# Shaping a minibinder against phage holin

The target was a phage holin.

Target sequence: MWDITANIISVLLPLLTAFAGWAAAKLRTSGKRDRALEAGVKMMLRERIIDLGMHYIDRQEIPPFALETIKGMHAAYIELGDGDRSVSIIVERCKNLPIVNGG

Starting binder sequence: SKLESLKRLKASAEEAIELPKAFMKSTLEELKNADDEEDIAELKEDYKELEGFLKKFEEVVEELEEEIEAEEEAEAEEAAQ

This is the structural model for those sequences.
Amino acid sequence: MWDITANIISVLLPLLTAFAGWAAAKLRTSGKRDRALEAGVKMMLRERIIDLGMHYIDRQEIPPFALETIKGMHAAYIELGDGDRSVSIIVERCKNLPIVNGG
Amino acid sequence: SKLESLKRLKASAEEAIELPKAFMKSTLEELKNADDEEDIAELKEDYKELEGFLKKFEEVVEELEEEIEAEEEAEAEEAAQ
Repeated sequence: MWDITANIISVLLPLLTAFAGWAAAKLRTSGKRDRALEAGVKMMLRERIIDLGMHYIDRQEIPPFALETIKGMHAAYIELGDGDRSVSIIVERCKNLPIVNGG
Repeated sequence: SKLESLKRLKASAEEAIELPKAFMKSTLEELKNADDEEDIAELKEDYKELEGFLKKFEEVVEELEEEIEAEEEAEAEEAAQ
């Protein structure tokens, strides 16, 4: 059981999702695109989705807040451009995990 | 290990901090050239939101540092038994 890690993840992941969503919206609606900022946001989202997704896949169960966070980060990732097959596979696997409380 | 997981999370949070900072720098550059009052107000609001994100990420890093120190102390006590 990862009580302390789960608590920190429960704060960090919504924060990452909120920032990524904000950044994606600003980059998409701006008439001026900064390619370095876009690449940075995409890399952060990719890394976080894979790391978080593999964590819950290894546990073979996922709490609702984590699943919603993964889905939200994935939506922002897709909004920024081309999808990544590795990311999509991990997100789909997480959607198929048993949902549990806590965590 | 728990310590290894905490250090990985801290590294991720520290990397994430650089993104709001980069956006803030970009926002300041846009403000230098903005001449429309609505554009200036929007850019100032963006900067304020970015300051909020940066502060929250910094708080997460500080919390992780505290947890890492606590875990290192706990592991040292276990090793001494």

All structures and binding outcomes described here were predicted by computation, and none was measured in an assay.

## Charged contacts and the aromatic center

With E15Q, E42K and E63A, the binder was predicted to hold the target more firmly, and this became the working design. Binder Glu15 had sat near the target's Glu47, so neutral glutamine plausibly relieved a repulsion. Binder Lys42 gave up a salt bridge to target Lys26, while position 63 still only grazed target Ile8. No mutation could be credited alone.

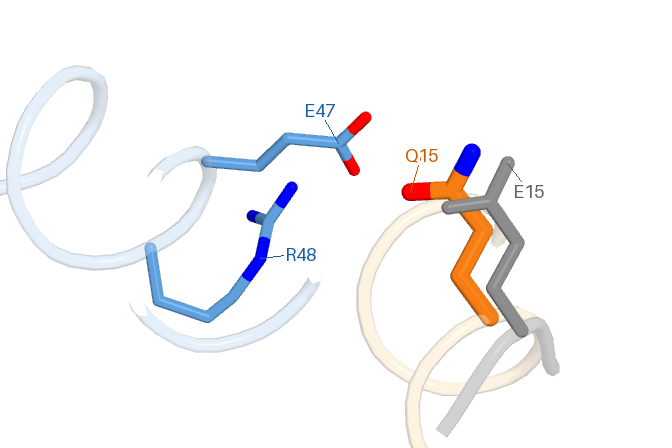
E15Q beside target Glu47 and Arg48, with the old side chain gray, the new one orange and target residues blue. Only one of the repeated predictions is pictured each time, with dashes for its possible hydrogen bonds; some don't hold up in repeat predictions, and the text doesn't count them.

Predicted binding after F23R and E49Q was far worse than that of the working design, and the binder could not be placed reliably. Its Phe23 had nestled among target Phe19, Trp22, Ala23, Leu27, Leu37 and Val41, while its Glu49 had hydrogen-bonded to target Trp22. Burying a charge among nonpolar groups is costly, which made arginine the likelier culprit.

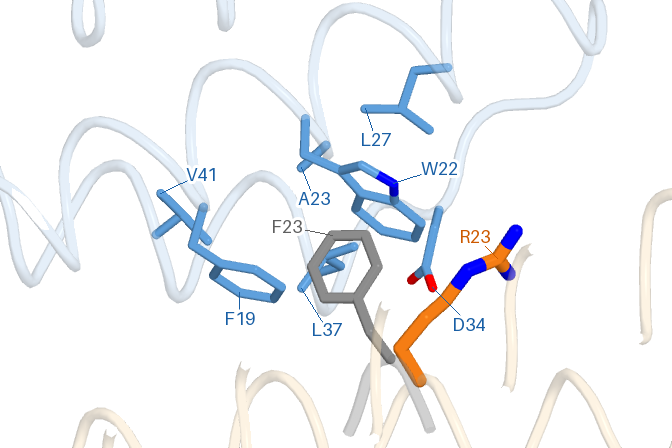
F23R among target Phe19, Trp22, Leu27, Leu37 and Val41.

The computed effect of F23Y and F57V on binding was strongly unfavorable, again leaving no dependable complex. Tyrosine added a polar hydroxyl at the same greasy site, and valine shortened a binder side chain that had covered target Leu12, Leu15, Leu16 and Phe19. Either could have disrupted the packing.

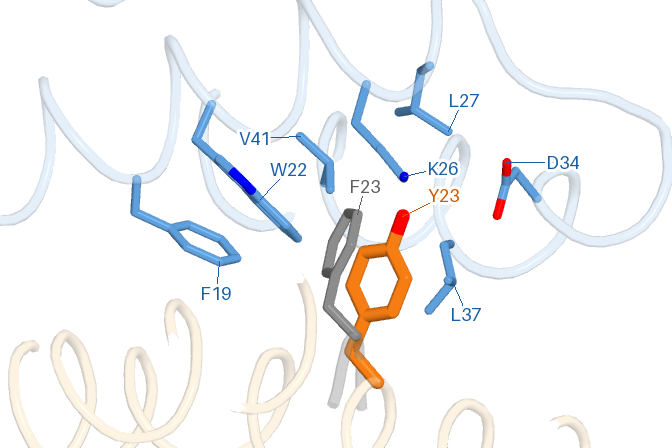
F23Y with target Phe19, Trp22, Leu27, Asp34, Leu37 and Val41.

A16P and K56Q brought a large predicted affinity gain and were carried forward. Binder Pro16 pressed against target Leu16 and Met44, which alanine had only brushed, while Gln56 kept lysine's contact with target Leu15. Nearby, binder Ser12, Ala13 and Gln15 gained packing against target Arg48, Leu12 and Glu47, respectively. Proline often bends a helix and may have seated this one better, although it was not tested alone.

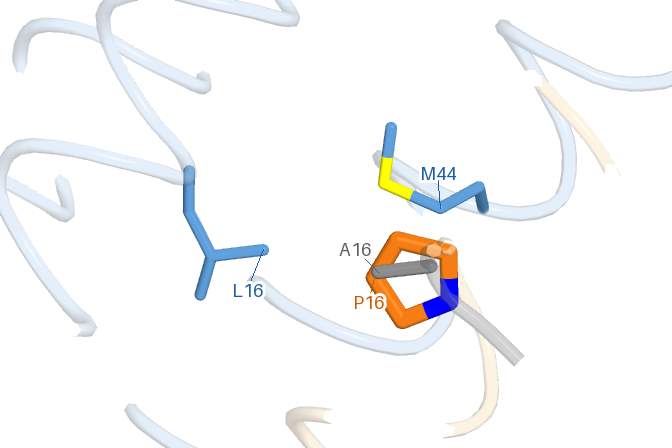
A16P next to target Leu16 and Met44.

For A22G, E49D and F53M, the verdict on predicted binding was neutral, and the working design stood. Binder Asp49 lost the hydrogen bond to target Trp22, and Gly22 remained marginal beside target Leu37. Binder Met53 lost target Ala18 but still covered Leu15, Phe19 and Trp22, suggesting that a flexible nonpolar chain could do much of the ring's job.

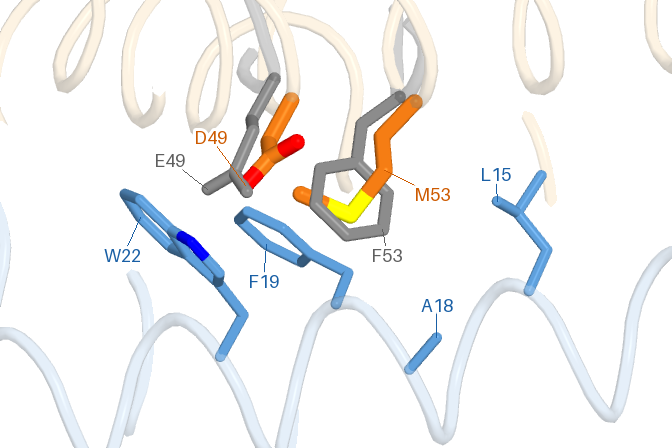
F53M and E49D with target Leu15, Ala18, Phe19 and Trp22.

With Q15K, F23Y and F53W, the binder was expected to hold the target far less firmly. Its Gln15 had hydrogen-bonded to target Glu47 and Arg48, whereas lysine put a positive charge near that arginine. Binder Tyr23 kept only target Leu37 from its former pocket, while Trp53 retained its neighbors. The contacts thus pointed toward positions 15 and 23 without separating them.

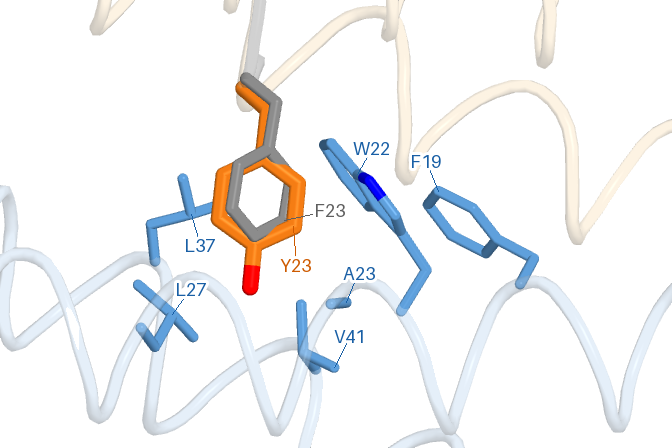
F23Y amid target Phe19, Trp22, Ala23, Leu27, Leu37 and Val41.

## The start of the first helix and the flanks of the second

Modelled binding after S12A and Q56R was on par with that of the working design, so neither was adopted here. Binder Ala12 lost serine's hydrogen bonds to target Arg48 and Asp51 but still rested against Arg48, and binder Arg56 stayed on target Leu15. Those hydrogen bonds may have been worth little, as often happens when water can replace them.

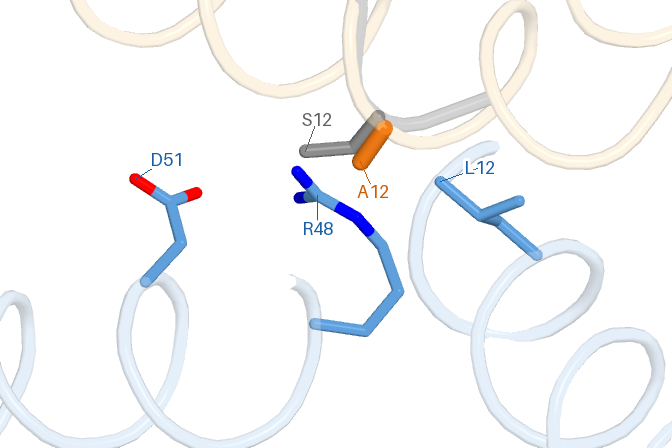
S12A near target Leu12, Arg48 and Asp51.

The predicted effect of S5Y and S12A on binding was favorable, and both entered the working design. Binder Ser5 had made no lasting contact, whereas tyrosine reached target Thr5, Ile9 and His55. Binder Ala12 again lay against target Arg48. Since S12A had just appeared in a neutral design, the tyrosine's added coverage at the edge was the likelier source of this gain.

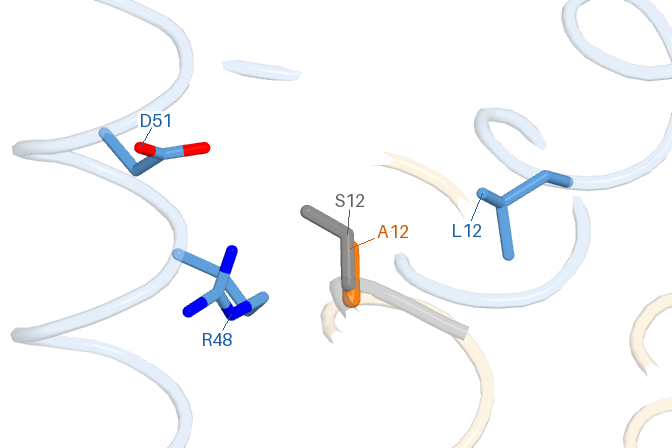
S12A alongside target Leu12, Arg48 and Asp51.

E30D and V60T registered as making little difference to predicted affinity and were dropped. Binder Asp30 formed a salt bridge with target Lys32, which glutamate had hardly reached, but charge pairs at an interface's edge often add little. Threonine, similar in shape to valine, preserved the contact with target Leu12.

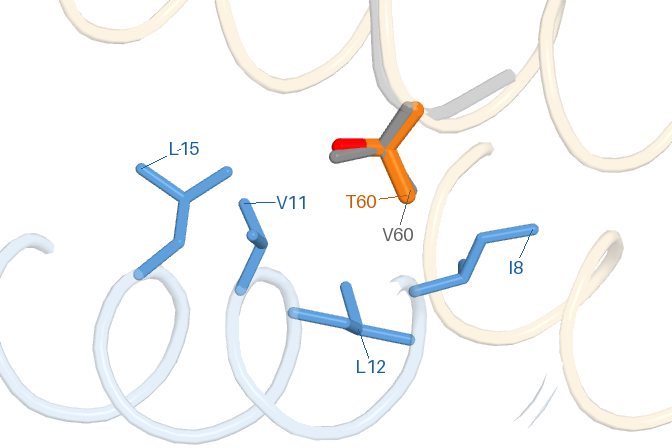
V60T facing target Ile8, Val11, Leu12 and Leu15.

For A12I and D46G, the computed binding verdict was strongly unfavorable. Binder Ile12 still met target Arg48, but binder Gln15 lost its packing against target Met44 and Glu47, perhaps through crowding. Glycine removed binder Asp46's salt bridge to target Lys26 and most of its contact with target Trp22, and it may also have loosened the helix.

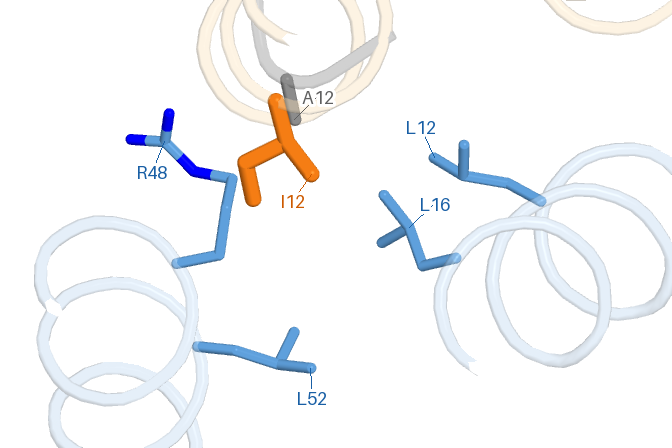
A12I among target Leu12, Leu16, Arg48 and Leu52.

With L19V and D46E, the binder was predicted to hold the target about as firmly, and the working design was unchanged. Binder Val19 lost target Gly40 but kept Phe19, Val41 and Met44. Binder Glu46 shifted its packing from target Trp22 to Lys26 and preserved the salt bridge. Both mutations conserved the side chain's chemistry, which probably explained the tolerance.

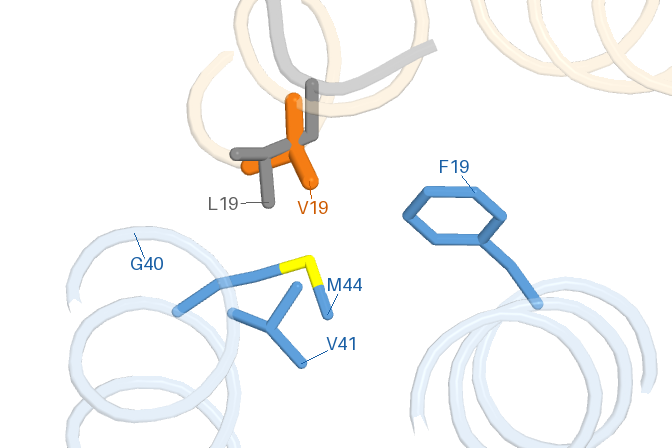
L19V against target Phe19, Gly40, Val41 and Met44.

Predicted binding after R8K and D46Y was far worse than that of the working design, with no trustworthy placement of the binder. Its Arg8 and Asp46 had formed salt bridges to target Asp51 and Lys26, respectively. Lysine kept the positive charge, whereas tyrosine exchanged a negative charge for bulk, so D46Y seemed the more disruptive, though it was not isolated.

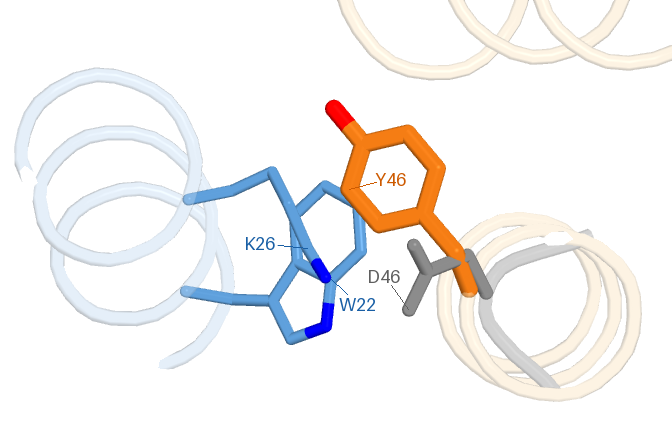
D46Y laid onto the earlier design's pose, beside target Trp22 and Lys26.

## Along the rim of the hydrophobic face

The modelled effect of E49Q and V60E on binding was unfavorable. Binder Gln49 kept both its hydrogen bond and its packing with target Trp22. Binder Glu60, however, left target Leu12 for Val11. Given the earlier tolerance of threonine, this nonpolar stretch appeared to accept a small polar group more readily than a long, charged one.

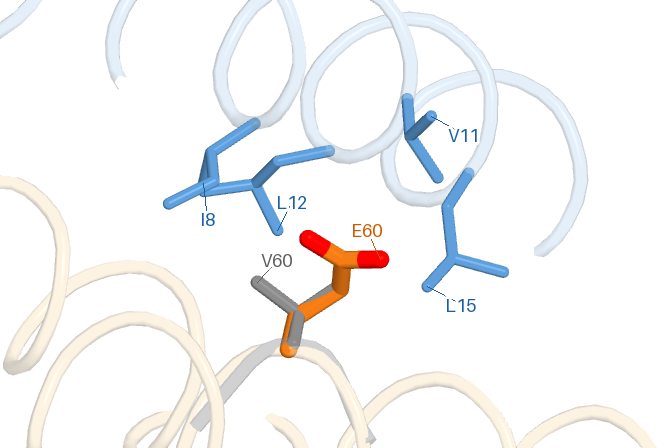
V60E facing target Ile8, Val11, Leu12 and Leu15.

A22M and E30D came out as roughly neutral for predicted affinity and were not kept. Binder Met22 lay against target Ala36 and Leu37, where alanine had only skimmed Leu37, and binder Asp30 again paired with target Lys32. The added contacts gave no evident benefit.

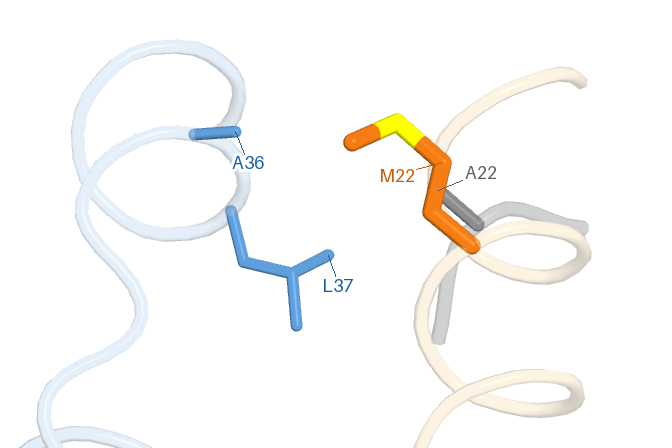
A22M beside target Ala36 and Leu37.

For L6Q and E49Y, the predicted binding verdict was strongly unfavorable, and no reliable complex emerged. Binder Leu6 had rested on target Thr5, and binder Glu49 on target Trp22. Losing the latter's hydrogen bond had been tolerated with aspartate, so tyrosine's bulk or the loss of nonpolar Leu6 seemed more plausible causes. There were no new contacts to decide between them.

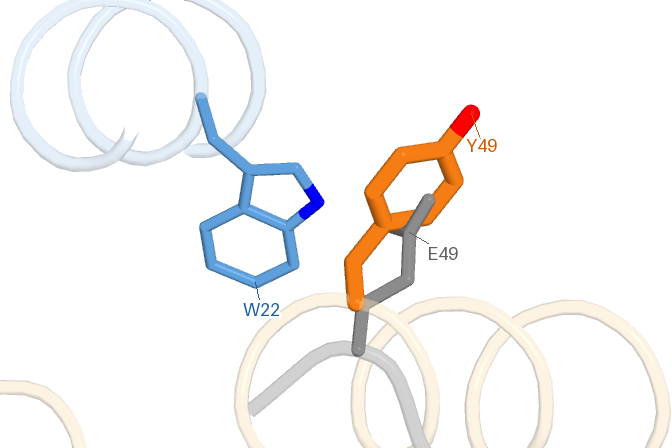
E49Y laid onto the earlier design's pose, next to target Trp22.

With E30D and E69A, the modelled binder held the target about as firmly, and the working design stayed. Binder position 69 had no persistent contact before or after, making this the cleanest test of Asp30. Its salt bridge to target Lys32 formed once more without apparent advantage.

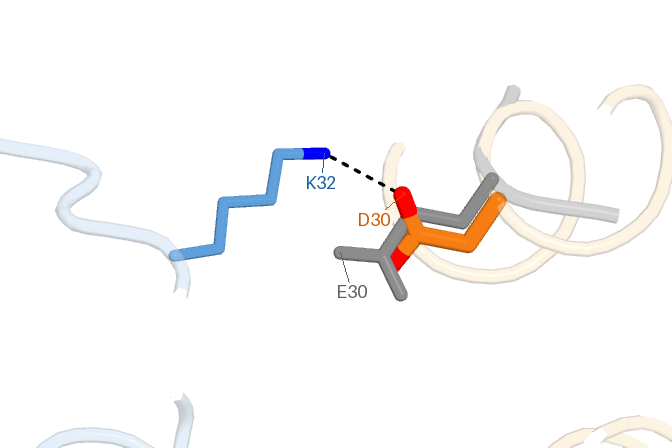
E30D beside target Lys32.

Computed binding after Y5G, P20I and A63E was on par with that of the working design, which was retained. Binder Gly5 lost tyrosine's contacts with target Thr5, Ile9 and His55, while binder Ile20 and Glu63 stayed on target Phe19 and Ile8, respectively. Binder Pro16 picked up packing against target Leu16 and Phe19, which may have compensated. Tyr5 was evidently dispensable in this combination.

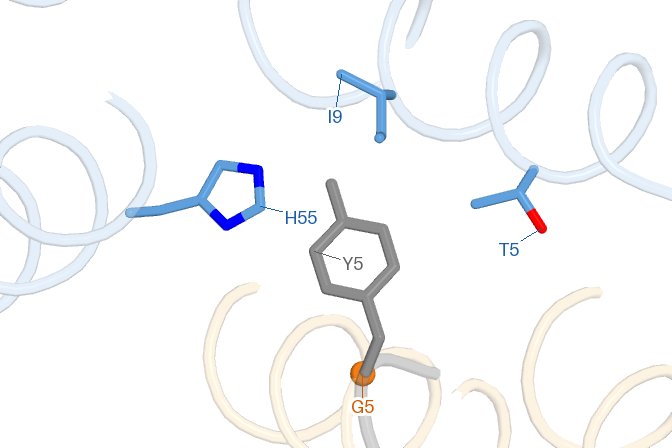
Y5G with target Thr5, Ile9 and His55.

The predicted effect of Y5Q and Q15W on binding was strongly unfavorable. Binder Gln5 made no stable contact, and Trp15 kept target Met44 but lost the hydrogen bonds to target Glu47 and Arg48. Because the preceding design had tolerated losing Tyr5, replacing Gln15 was the more probable cause.

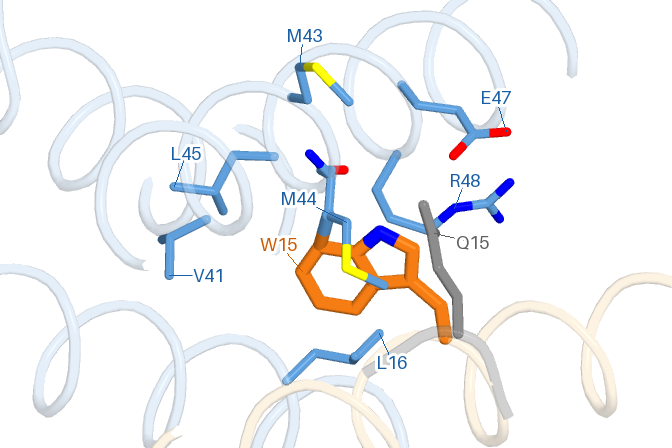
Q15W among target Leu16, Met43, Met44, Glu47 and Arg48.

## The interface as a whole

The best design overall was the working design reached with S5Y and S12A, which also carried E15Q, A16P, E42K, K56Q and E63A. It was predicted to bind far better than the starting binder.

Final binder sequence: SKLEYLKRLKAAAEQPIELPKAFMKSTLEELKNADDEEDIAKLKEDYKELEGFLKQFEEVVEALEEEIEAEEEAEAEEAAQ

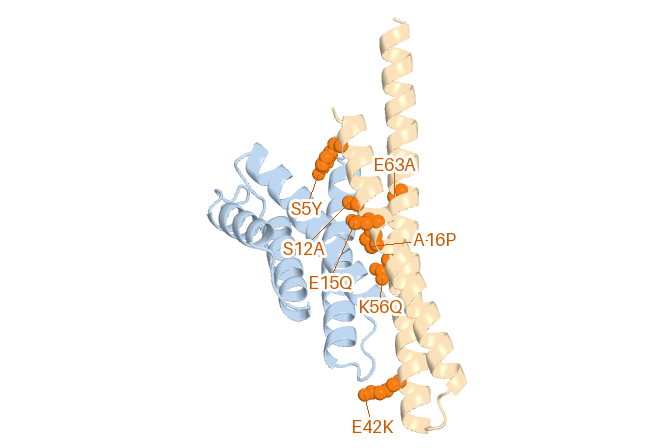
The final complex, with the target pale blue, the binder pale orange and side chains that differ from the start as orange spheres.

The predictions favored a nonpolar center, with binder Leu19, Phe23, Leu50, Phe53 and Phe57 covering the target face around Leu15, Phe19, Trp22 and Val41. Valine at binder position 19 and methionine at 53 were tolerated. Every design that replaced Phe23 fared far worse, although each carried other mutations too. Proline at 16, introduced with glutamine at 56, accompanied the largest gain, and tyrosine at 5 appeared helpful but replaceable.

Around that center, the predictions favored a neutral hydrogen-bonding glutamine at binder position 15, facing target Glu47 and Arg48, along with a small residue at 12 and an acidic one at 46 to meet target Lys26. Extra contacts from binder positions 22 and 30 brought no clear return. Judging from designs with combined mutations, the changes to avoid in the binder were a charge or hydroxyl at 23, a charge or large ring at 15, added bulk at 12 or 49, loss of the acid at 46, a small side chain at 57 and a negative charge at 60.